# Reviewing an antibody against a helix-turn-helix domain

The site on this helix-turn-helix domain-containing protein from Bacillales posed a problem of mixed chemistry. Basic, acidic and amide side chains lay close to aromatic and aliphatic ones, spread over helices, loops and strands. An antibody Fv had to bury some of that surface while compensating polar groups for the water they lost. Every structure and outcome here was computed, and no affinity was measured.

Target sequence: MNPLFHVFTSREAAKKWGLSPNTVTQWCNRGKFQEDEARKSEKVWLVTRAGMIRLTRRDEGTKKEEK

Starting Fv: VH: QVQLVQSGAEVKKPGASVKVSCKASGYTFTDSVIHWVRQAPGQGLEWMGWIVIGYNFTNYAQKFQGRVTMTRDTSISTAYMELSRLRSDDTAVYYCARYDLSPGPFEETGLDYWGQGTLVTVSS VL: DIQMTQSPSSLSASVGDRVTITCRASQSISSDLNWYQQKPGKAPKLLIYAASNLQSGVPSRFSGSGSGTDFTLTISSLQPEDFATYYCQQDYDLPATFGQGTKVEIK

This is the structural model for those sequences.
């Protein structure tokens, strides 16, 4: 597994999951991520794909199942 | 009913440490973030930091970085804030306050329940 | 850090008056603004969250508005029990800073 495809900035994650630009940053600042799902690097939050899936119950670009 | 009950008032000398406790009841403690906020006599509210209870994940205001430690013991539903190398301008009432995580990531709220406060007096 | 500036620092008003308190952020905080009431010797009490949402159990005479940098708490008809100090707080970024407070006194 290449970790570079499983970690995002909070702004990038919001875009990839189709959320408003500040939503994921807001989640970080309000403690909604687990310790192994988010880390503040300098001025920017980094989040994991696993954390995003846990909170949203879906992966990036995934739409609800049609069947 | 949600309740946060803090430990009693403390009198300390400069250079000492203080550890304030905050016991939660009436909700699932691990579904919360506990914030610590202090208020010097006659002054406003000052945010110190938070601890995500379920995961022991902390964030401190830079002013307190290196002097504050926030911990918890989930077996007794209790959060702690320890402030070291006390000085007279640390004299304040220290509050714990809850951010409720149980509604889920898309729900917003504020600090909906507060402890009664703990007066810490630092004097020579 | 995001600075929160409240206006006025204090005010006196009569029972029944409409009271307005403002809070200004040093940068845009979207709608990530909470309002608290604190009576002497008591812990703060949440009134409004996310700029305009009334907390459960808070009287409907309290309302909040604003987004970006300028926010307002309004008490439509001041009651004797509304004598208190009011604080805004941003939770857009850490540290989650408070305004300096507005003391409301009943004439």
């Amino acid at each position: 597994m290449n970790p570079l495809f499983h970690v995002f900035t909070s702004r990038e994650a919001a875009k990839k999951w189709g959320l408003s630009p500040n939503t994921v940053t807001q989640w970080c600042n309000r403690g909604k991520f687990q310790e192994d799902e988010a880390r503040k690097s300098e001025k920017v939050w980094l989040v994991t794909r696993a954390g995003m899936i846990r909170l949203t119950r879906r992966d990036e670009g995934t739409k609800k199942e049609e069947k | 009913q949600v309740q946060l009950v803090q430990s009693g008032a403390e009198v300390k000398k400069p250079g000492a440490s203080v550890k304030v406790s905050c016991k939660a009841s009436g909700y699932t403690f691990t579904d919360s973030v506990i914030h610590w906020v202090r208020q010097a006599p006659g002054q406003g509210l000052e945010w110190m930091g938070w601890i995500v209870i379920g995961y022991n994940f902390t964030n401190y205001a830079q002013k307190f970085q290196g002097r504050v430690t926030m911990t918890r013991d989930t077996s007794i539903s209790t959060a702690y804030m320890e402030l070291s190398r006390l000085r007279s301008d640390d004299t304040a009432v220290y509050y714990c306050a809850r951010y409720d995580l149980s509604p889920g990531p898309f729900e917003e709220t504020g600090l909906d329940y507060w402890g009664q406060g703990t007066l810490v007096t630092v004097s020579s | 850090d995001i600075q929160m500036t409240q206006s006025p620092s204090s005010l006196s008003a009569s029972v029944g008056d409409r009271v307005t308190i403002t809070c200004r952020a040093s940068q845009s905080i979207s709608s990530d603004l909470n309002w608290y009431q604190q009576k002497p010797g008591k812990a703060p009490k949440l009134l409004i969250y996310a700029a305009s949402n009334l907390q459960s159990g808070v009287p409907s005479r309290f309302s909040g508005s604003g987004s970006g940098t300028d926010f307002t708490l309004t008490i439509s008809s001041l009651q004797p029990e509304d004598f208190a100090t009011y604080y805004c707080q941003q939770d857009y970024d850490l540290p989650a800073t408070f305004g300096q407070g507005t003391k409301v006194e009943i004439k």

H: and L: mark the binder's heavy and light chains, and unprefixed residues belong to the target. Numbering is sequential along each chain. Each design was made from, and compared with, the best one so far, called the working design.

## 1. H:Asn56Asp and L:Ala96Phe

H:Asn56 in CDR-H2 only grazed Glu35, and L:Ala96 in CDR-L3 had no lasting contact with the target. The predicted verdict on this pair of changes was an improved binder, and it became the working design.

L:Phe96 rested against Asn29, while H:Asp56 made no consistent contact. The ring may have filled spare room beside the helix, but neither change was tested alone.

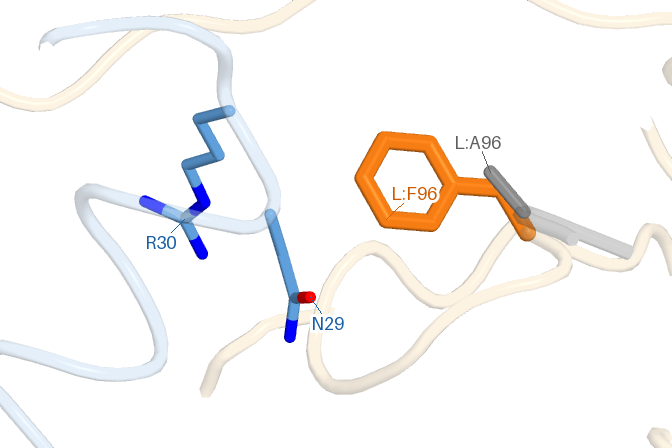
L:Ala96Phe near Asn29 and Arg30, with the old side chain gray, the new one orange and target residues blue. Here and below, any dashes link polar atoms that lie close in one sampled model; the description keeps to bonds found in a majority of the models.

## 2. H:Pro105Ser

H:Pro105 in CDR-H3 lay against Trp27 and Leu55, with backbone hydrogen bonds to Trp27 and Lys32. As modeled, serine appeared to impair binding and was not kept.

The serine held none of these contacts, and H:Phe57 lost Trp45, although H:Glu108 gained salt bridges to Arg30 and Lys32. Proline probably supplied both a nonpolar surface and a backbone constraint that positioned the loop.

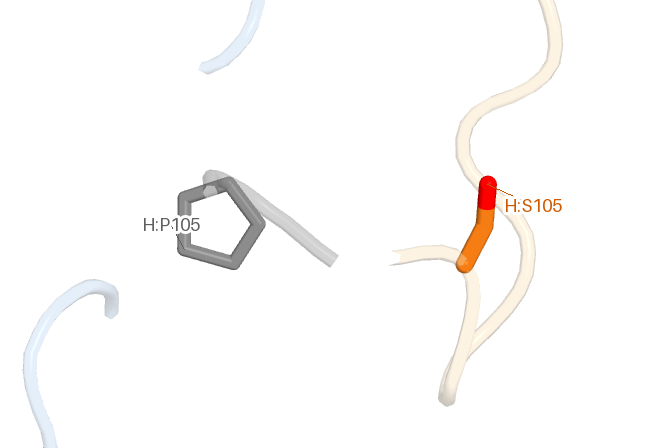
H:Pro105Ser, with the old binder overlaid on the new pose and no target residue near enough to draw.

## 3. H:Tyr99Leu

H:Tyr99 in CDR-H3 leaned on Arg30 and Lys32. With leucine there, predicted affinity decreased, and the tyrosine stayed.

Leucine touched only Arg30. Elsewhere, H:Phe106 picked up Thr56 and H:Phe57 lost Trp45. A shorter, branched side chain may have lacked the reach to lie along these long basic residues.

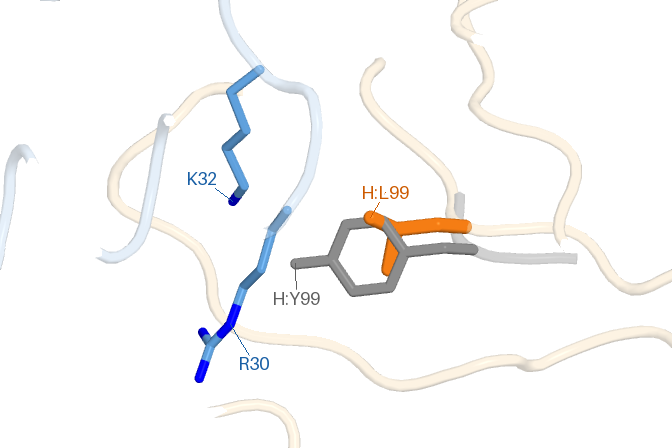
H:Tyr99Leu beside Arg30 and Lys32.

## 4. H:Tyr55Lys

H:Tyr55 in CDR-H2 sat against Gln34 and Glu35 in a target loop. The lysine variant was expected to bind far more avidly, and it became the working design.

H:Lys55 kept the Gln34 contact and formed a salt bridge with Asp36. H:Phe57 also gained Ala38, and L:Phe96 gained Arg30. A flexible chain ending in a positive charge likely suited this acidic stretch better than a neutral ring did.

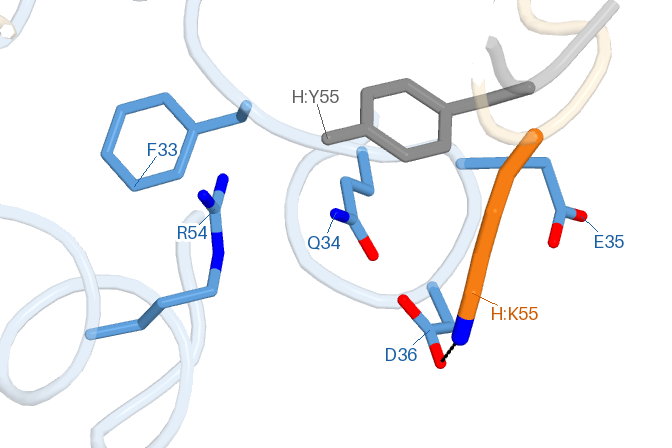
H:Tyr55Lys with the target loop from Phe33 to Asp36, and Arg54.

## 5. H:Phe57Arg

H:Phe57 in CDR-H2 covered a patch made of Phe33, Gln34, Glu35, Ala38 and Trp45. The computed outcome of arginine was a large loss of binding, so it was dropped.

Arginine hydrogen-bonded to the Phe33 backbone and touched Trp45 but left the rest of the patch. H:Phe106 gained Thr56, while the H:Lys55 bridge to Asp36 and the L:Phe96 contact with Arg30 disappeared. Despite the acids nearby, this position seemed to need broad nonpolar coverage more than charge.

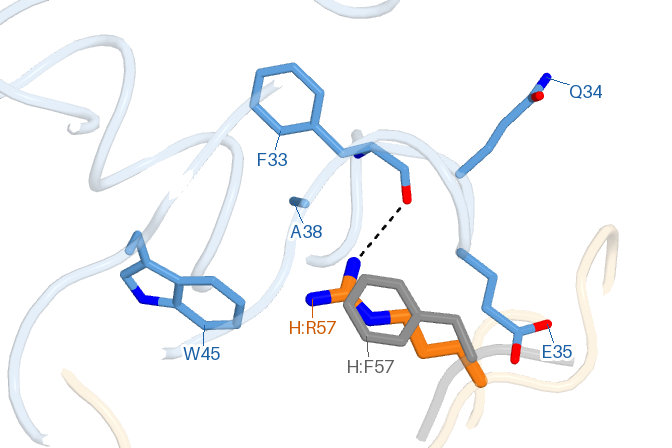
H:Phe57Arg among Phe33, Gln34, Glu35, Ala38 and Trp45.

## 6. H:Val52His

H:Val52 in CDR-H2 fitted against Gly31. The prediction for histidine was an impaired binder, and valine was retained.

Histidine hydrogen-bonded to the Gly31 backbone, and L:Asp93 gained a salt bridge to Lys40. However, H:Lys55 lost Asp36, and H:Phe57 lost Ala38 and Trp45. Glycine allows a close approach, so the bulkier ring plausibly pushed the rest of CDR-H2 out of position.

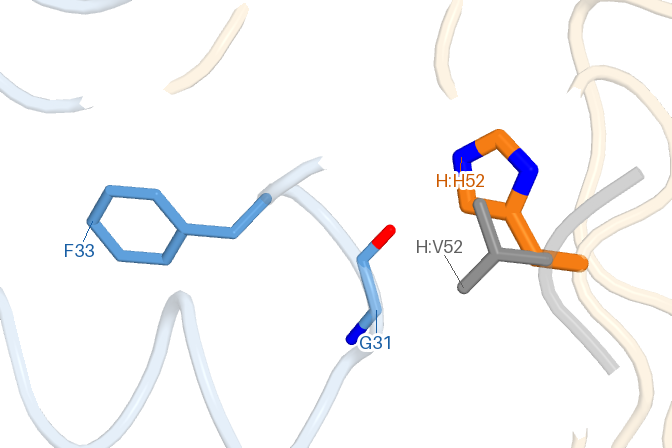
H:Val52His next to Gly31 and Phe33.

## 7. H:Pro105Val and L:Leu94Met

H:Pro105 was seated at Trp27, Lys32 and Leu55, and L:Leu94 in CDR-L3 touched Asn29. Together, the changes appeared in the model to impair binding severely, and neither was kept.

The complex could not be placed reliably, so there were no contacts to explain the result. Design 2 made the loss of proline a suspect, but methionine could also have contributed.

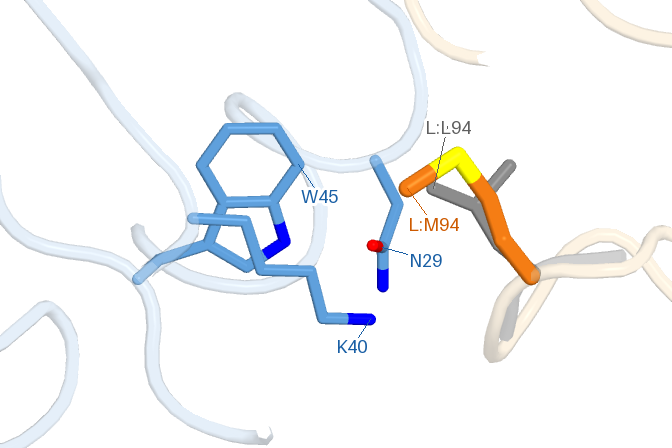
L:Leu94Met with Asn29, Lys40 and Trp45.

## 8. H:Tyr99Arg

The tyrosine lying against Arg30 and Lys32 was next replaced with arginine. Predicted affinity was roughly maintained, and the working design kept its tyrosine.

H:Arg99 lay against Arg30 despite their like charges, and no longer touched Lys32. Its length and flat guanidinium group may have stood in for the ring, with neighboring binder aspartates tempering the repulsion. The Lys32 contact was apparently dispensable at this position.

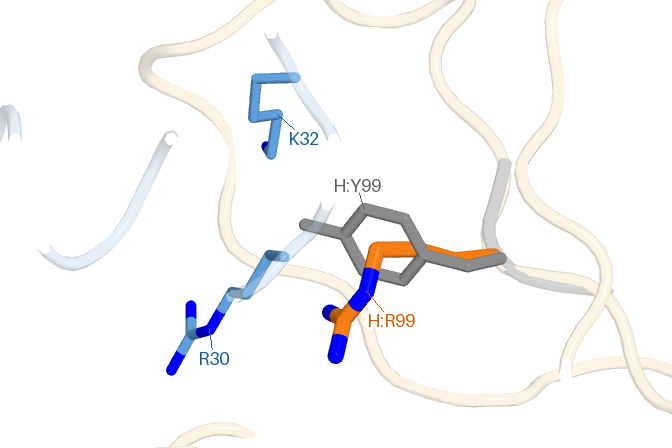
H:Tyr99Arg beside Arg30 and Lys32.

## 9. L:Asp91Arg

L:Asp91 in CDR-L3 held Arg30 through a salt bridge and a backbone hydrogen bond. The arginine variant was expected to bind less avidly and was set aside.

The backbone bond survived, but the salt bridge gave way to neighboring positive charges. Unlike design 8, this change removed a counterion for Arg30 as well as adding a like charge, which probably explained the cost.

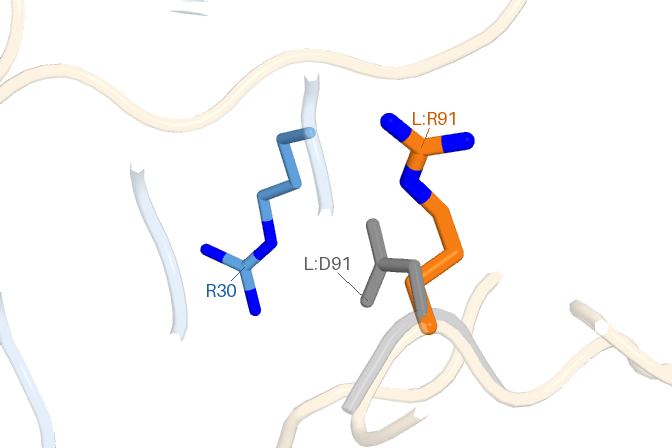
L:Asp91Arg facing Arg30.

## 10. H:Lys55Tyr and L:Phe96Gln

H:Lys55 touched Gln34 and paired with Asp36, while L:Phe96 lay against Asn29 and Arg30. The modeled outcome was a large loss of binding, and both changes were discarded.

Tyrosine touched and hydrogen-bonded to Gln34 but offered Asp36 no charge, and glutamine merely brushed Asn29. Reversing design 4 likely accounted for much of the loss, and the glutamine's share could not be separated.

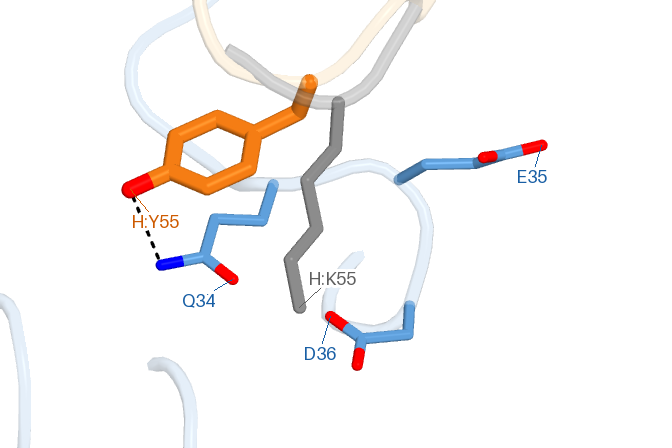
H:Lys55Tyr with Gln34, Glu35 and Asp36.

## 11. H:Tyr99Asp

This change put an acid in place of the ring that touched Arg30 and Lys32. The computed verdict was a greatly impaired binder, which was not carried forward.

No trustworthy binding geometry emerged, leaving the cause uncertain. Aspartate complemented the target's charge on paper, but it was short, costly to bury and added to the acids already around Arg30. Across leucine, arginine and aspartate, reach seemed to matter more than opposite charge.

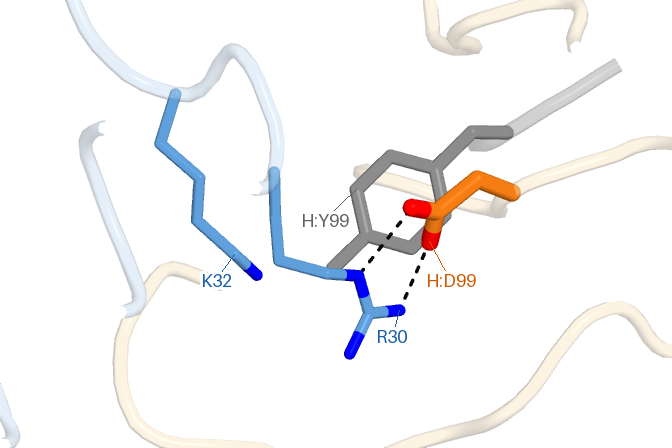
H:Tyr99Asp with Arg30 and Lys32.

## 12. L:Tyr92Pro

L:Tyr92 in CDR-L3 touched Asn22 and made a backbone hydrogen bond to Asn29. Proline appeared in the model to weaken binding, so tyrosine stayed.

The bond to Asn29 persisted, but the side chain now met Gln26 instead of Asn22. The smaller ring may have covered less of the helix or strained the loop.

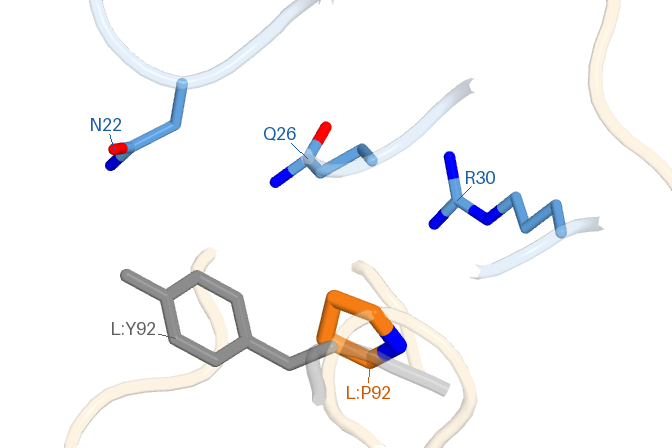
L:Tyr92Pro near Asn22, Gln26 and Arg30.

## 13. H:Phe57Val and H:Phe106Gln

H:Phe57 covered the patch around Phe33 and Trp45, and H:Phe106 in CDR-H3 nestled against Leu19 and Trp27. With both replaced, predicted affinity fell sharply, and the working design stood.

The model settled on no dependable arrangement. Removing aromatic surface from two separate patches was a plausible cause, though the cost could not be divided between them.

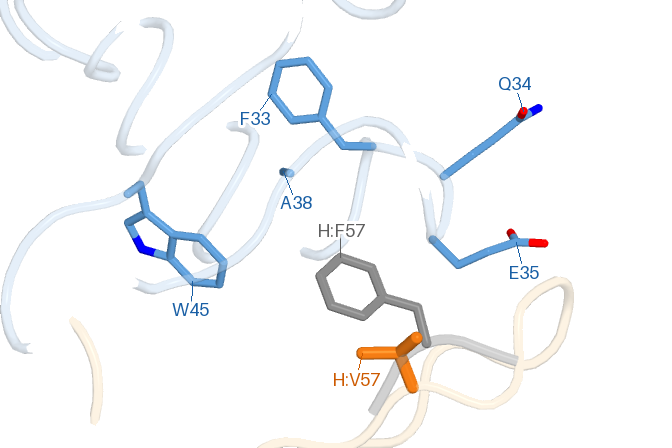
H:Phe57Val with Phe33, Gln34, Glu35, Ala38 and Trp45.

## 14. H:Phe57His and H:Phe106Tyr

The same phenylalanines, over the Trp45 patch and against Leu19 and Trp27, were exchanged for more polar rings. This variant was expected to bind far less avidly and was not adopted.

Histidine retained only Gln34 and Glu35. Tyrosine kept Trp27 but traded Leu19 for Lys64, and L:Asp93 gained a salt bridge to Lys40. Each ring gave up nonpolar partners, suggesting that aromaticity alone was insufficient, although either change might have dominated.

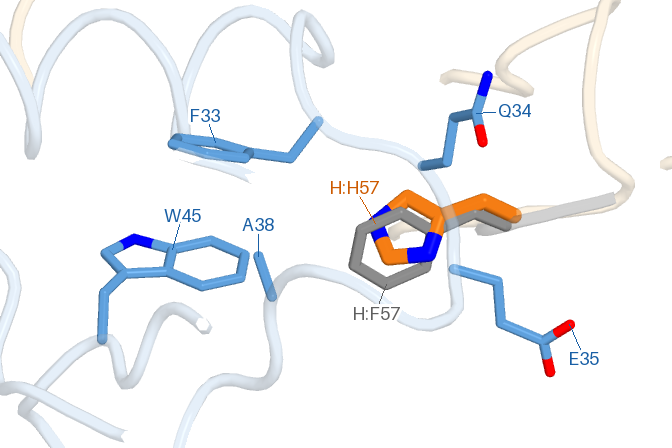
H:Phe57His with Phe33, Gln34, Glu35, Ala38 and Trp45.

## 15. H:Phe57Trp and H:Phe106Gly

Here the ring over the Trp45 patch was enlarged, and the one against Leu19 and Trp27 was removed. The predicted outcome was a large loss of binding, and the pair was not kept.

Tryptophan preserved the whole patch, whereas glycine made no lasting contact, and H:Lys55 lost Asp36. This pointed toward the missing ring at H:106, but tryptophan could also have disturbed the neighboring salt bridge.

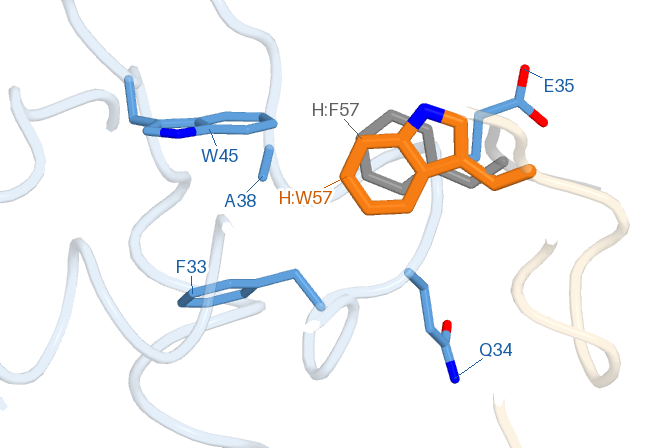
H:Phe57Trp with Phe33, Gln34, Glu35, Ala38 and Trp45.

## The final design

Design 4 was the best overall, carrying H:Tyr55Lys, H:Asn56Asp and L:Ala96Phe. It was predicted to bind far better than the starting Fv, with a confidently modeled interface.

Final Fv: VH: QVQLVQSGAEVKKPGASVKVSCKASGYTFTDSVIHWVRQAPGQGLEWMGWIVIGKDFTNYAQKFQGRVTMTRDTSISTAYMELSRLRSDDTAVYYCARYDLSPGPFEETGLDYWGQGTLVTVSS VL: DIQMTQSPSSLSASVGDRVTITCRASQSISSDLNWYQQKPGKAPKLLIYAASNLQSGVPSRFSGSGSGTDFTLTISSLQPEDFATYYCQQDYDLPFTFGQGTKVEIK

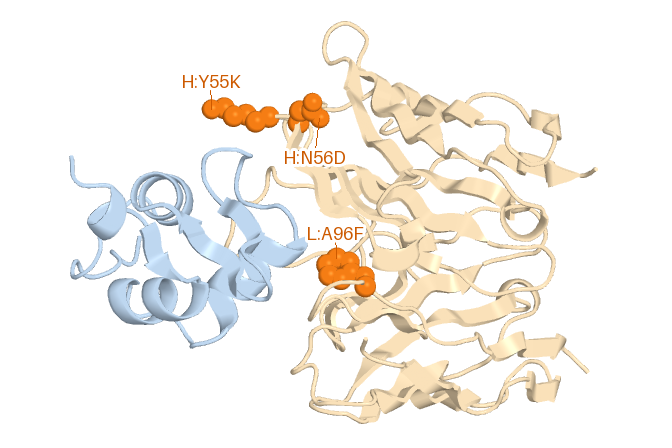
The final complex, with the target pale blue, the binder pale orange and side chains that differ from the start as orange spheres.

## What the target wanted

The predictions favored a long cation at H:55 to reach Asp36, the clearest single gain, and an acid at L:91 to pair with Arg30. They favored phenylalanine at H:57 over Phe33, Ala38 and Trp45, compact valine at H:52 against Gly31, and proline at H:105 against Trp27 and Leu55. H:99 did best with a long side chain ending in a flat group, either tyrosine or arginine, and L:92 preferred tyrosine to proline.

Phenylalanines at H:106, against Leu19 and Trp27, and at L:96, against Asn29 and Arg30, also looked worth keeping, though that evidence came only from paired changes. H:Trp50 against Asn29 and Gly31, and L:Asp32 against Gln26 and Arg30, were part of the interface but went untested.

The predictions argued against extra bulk at H:52, shorter side chains at H:99, positive charge at H:57 or L:91, and loosening CDR-H3 at its proline. A new hydrogen bond or salt bridge did not compensate when the surrounding packing was lost.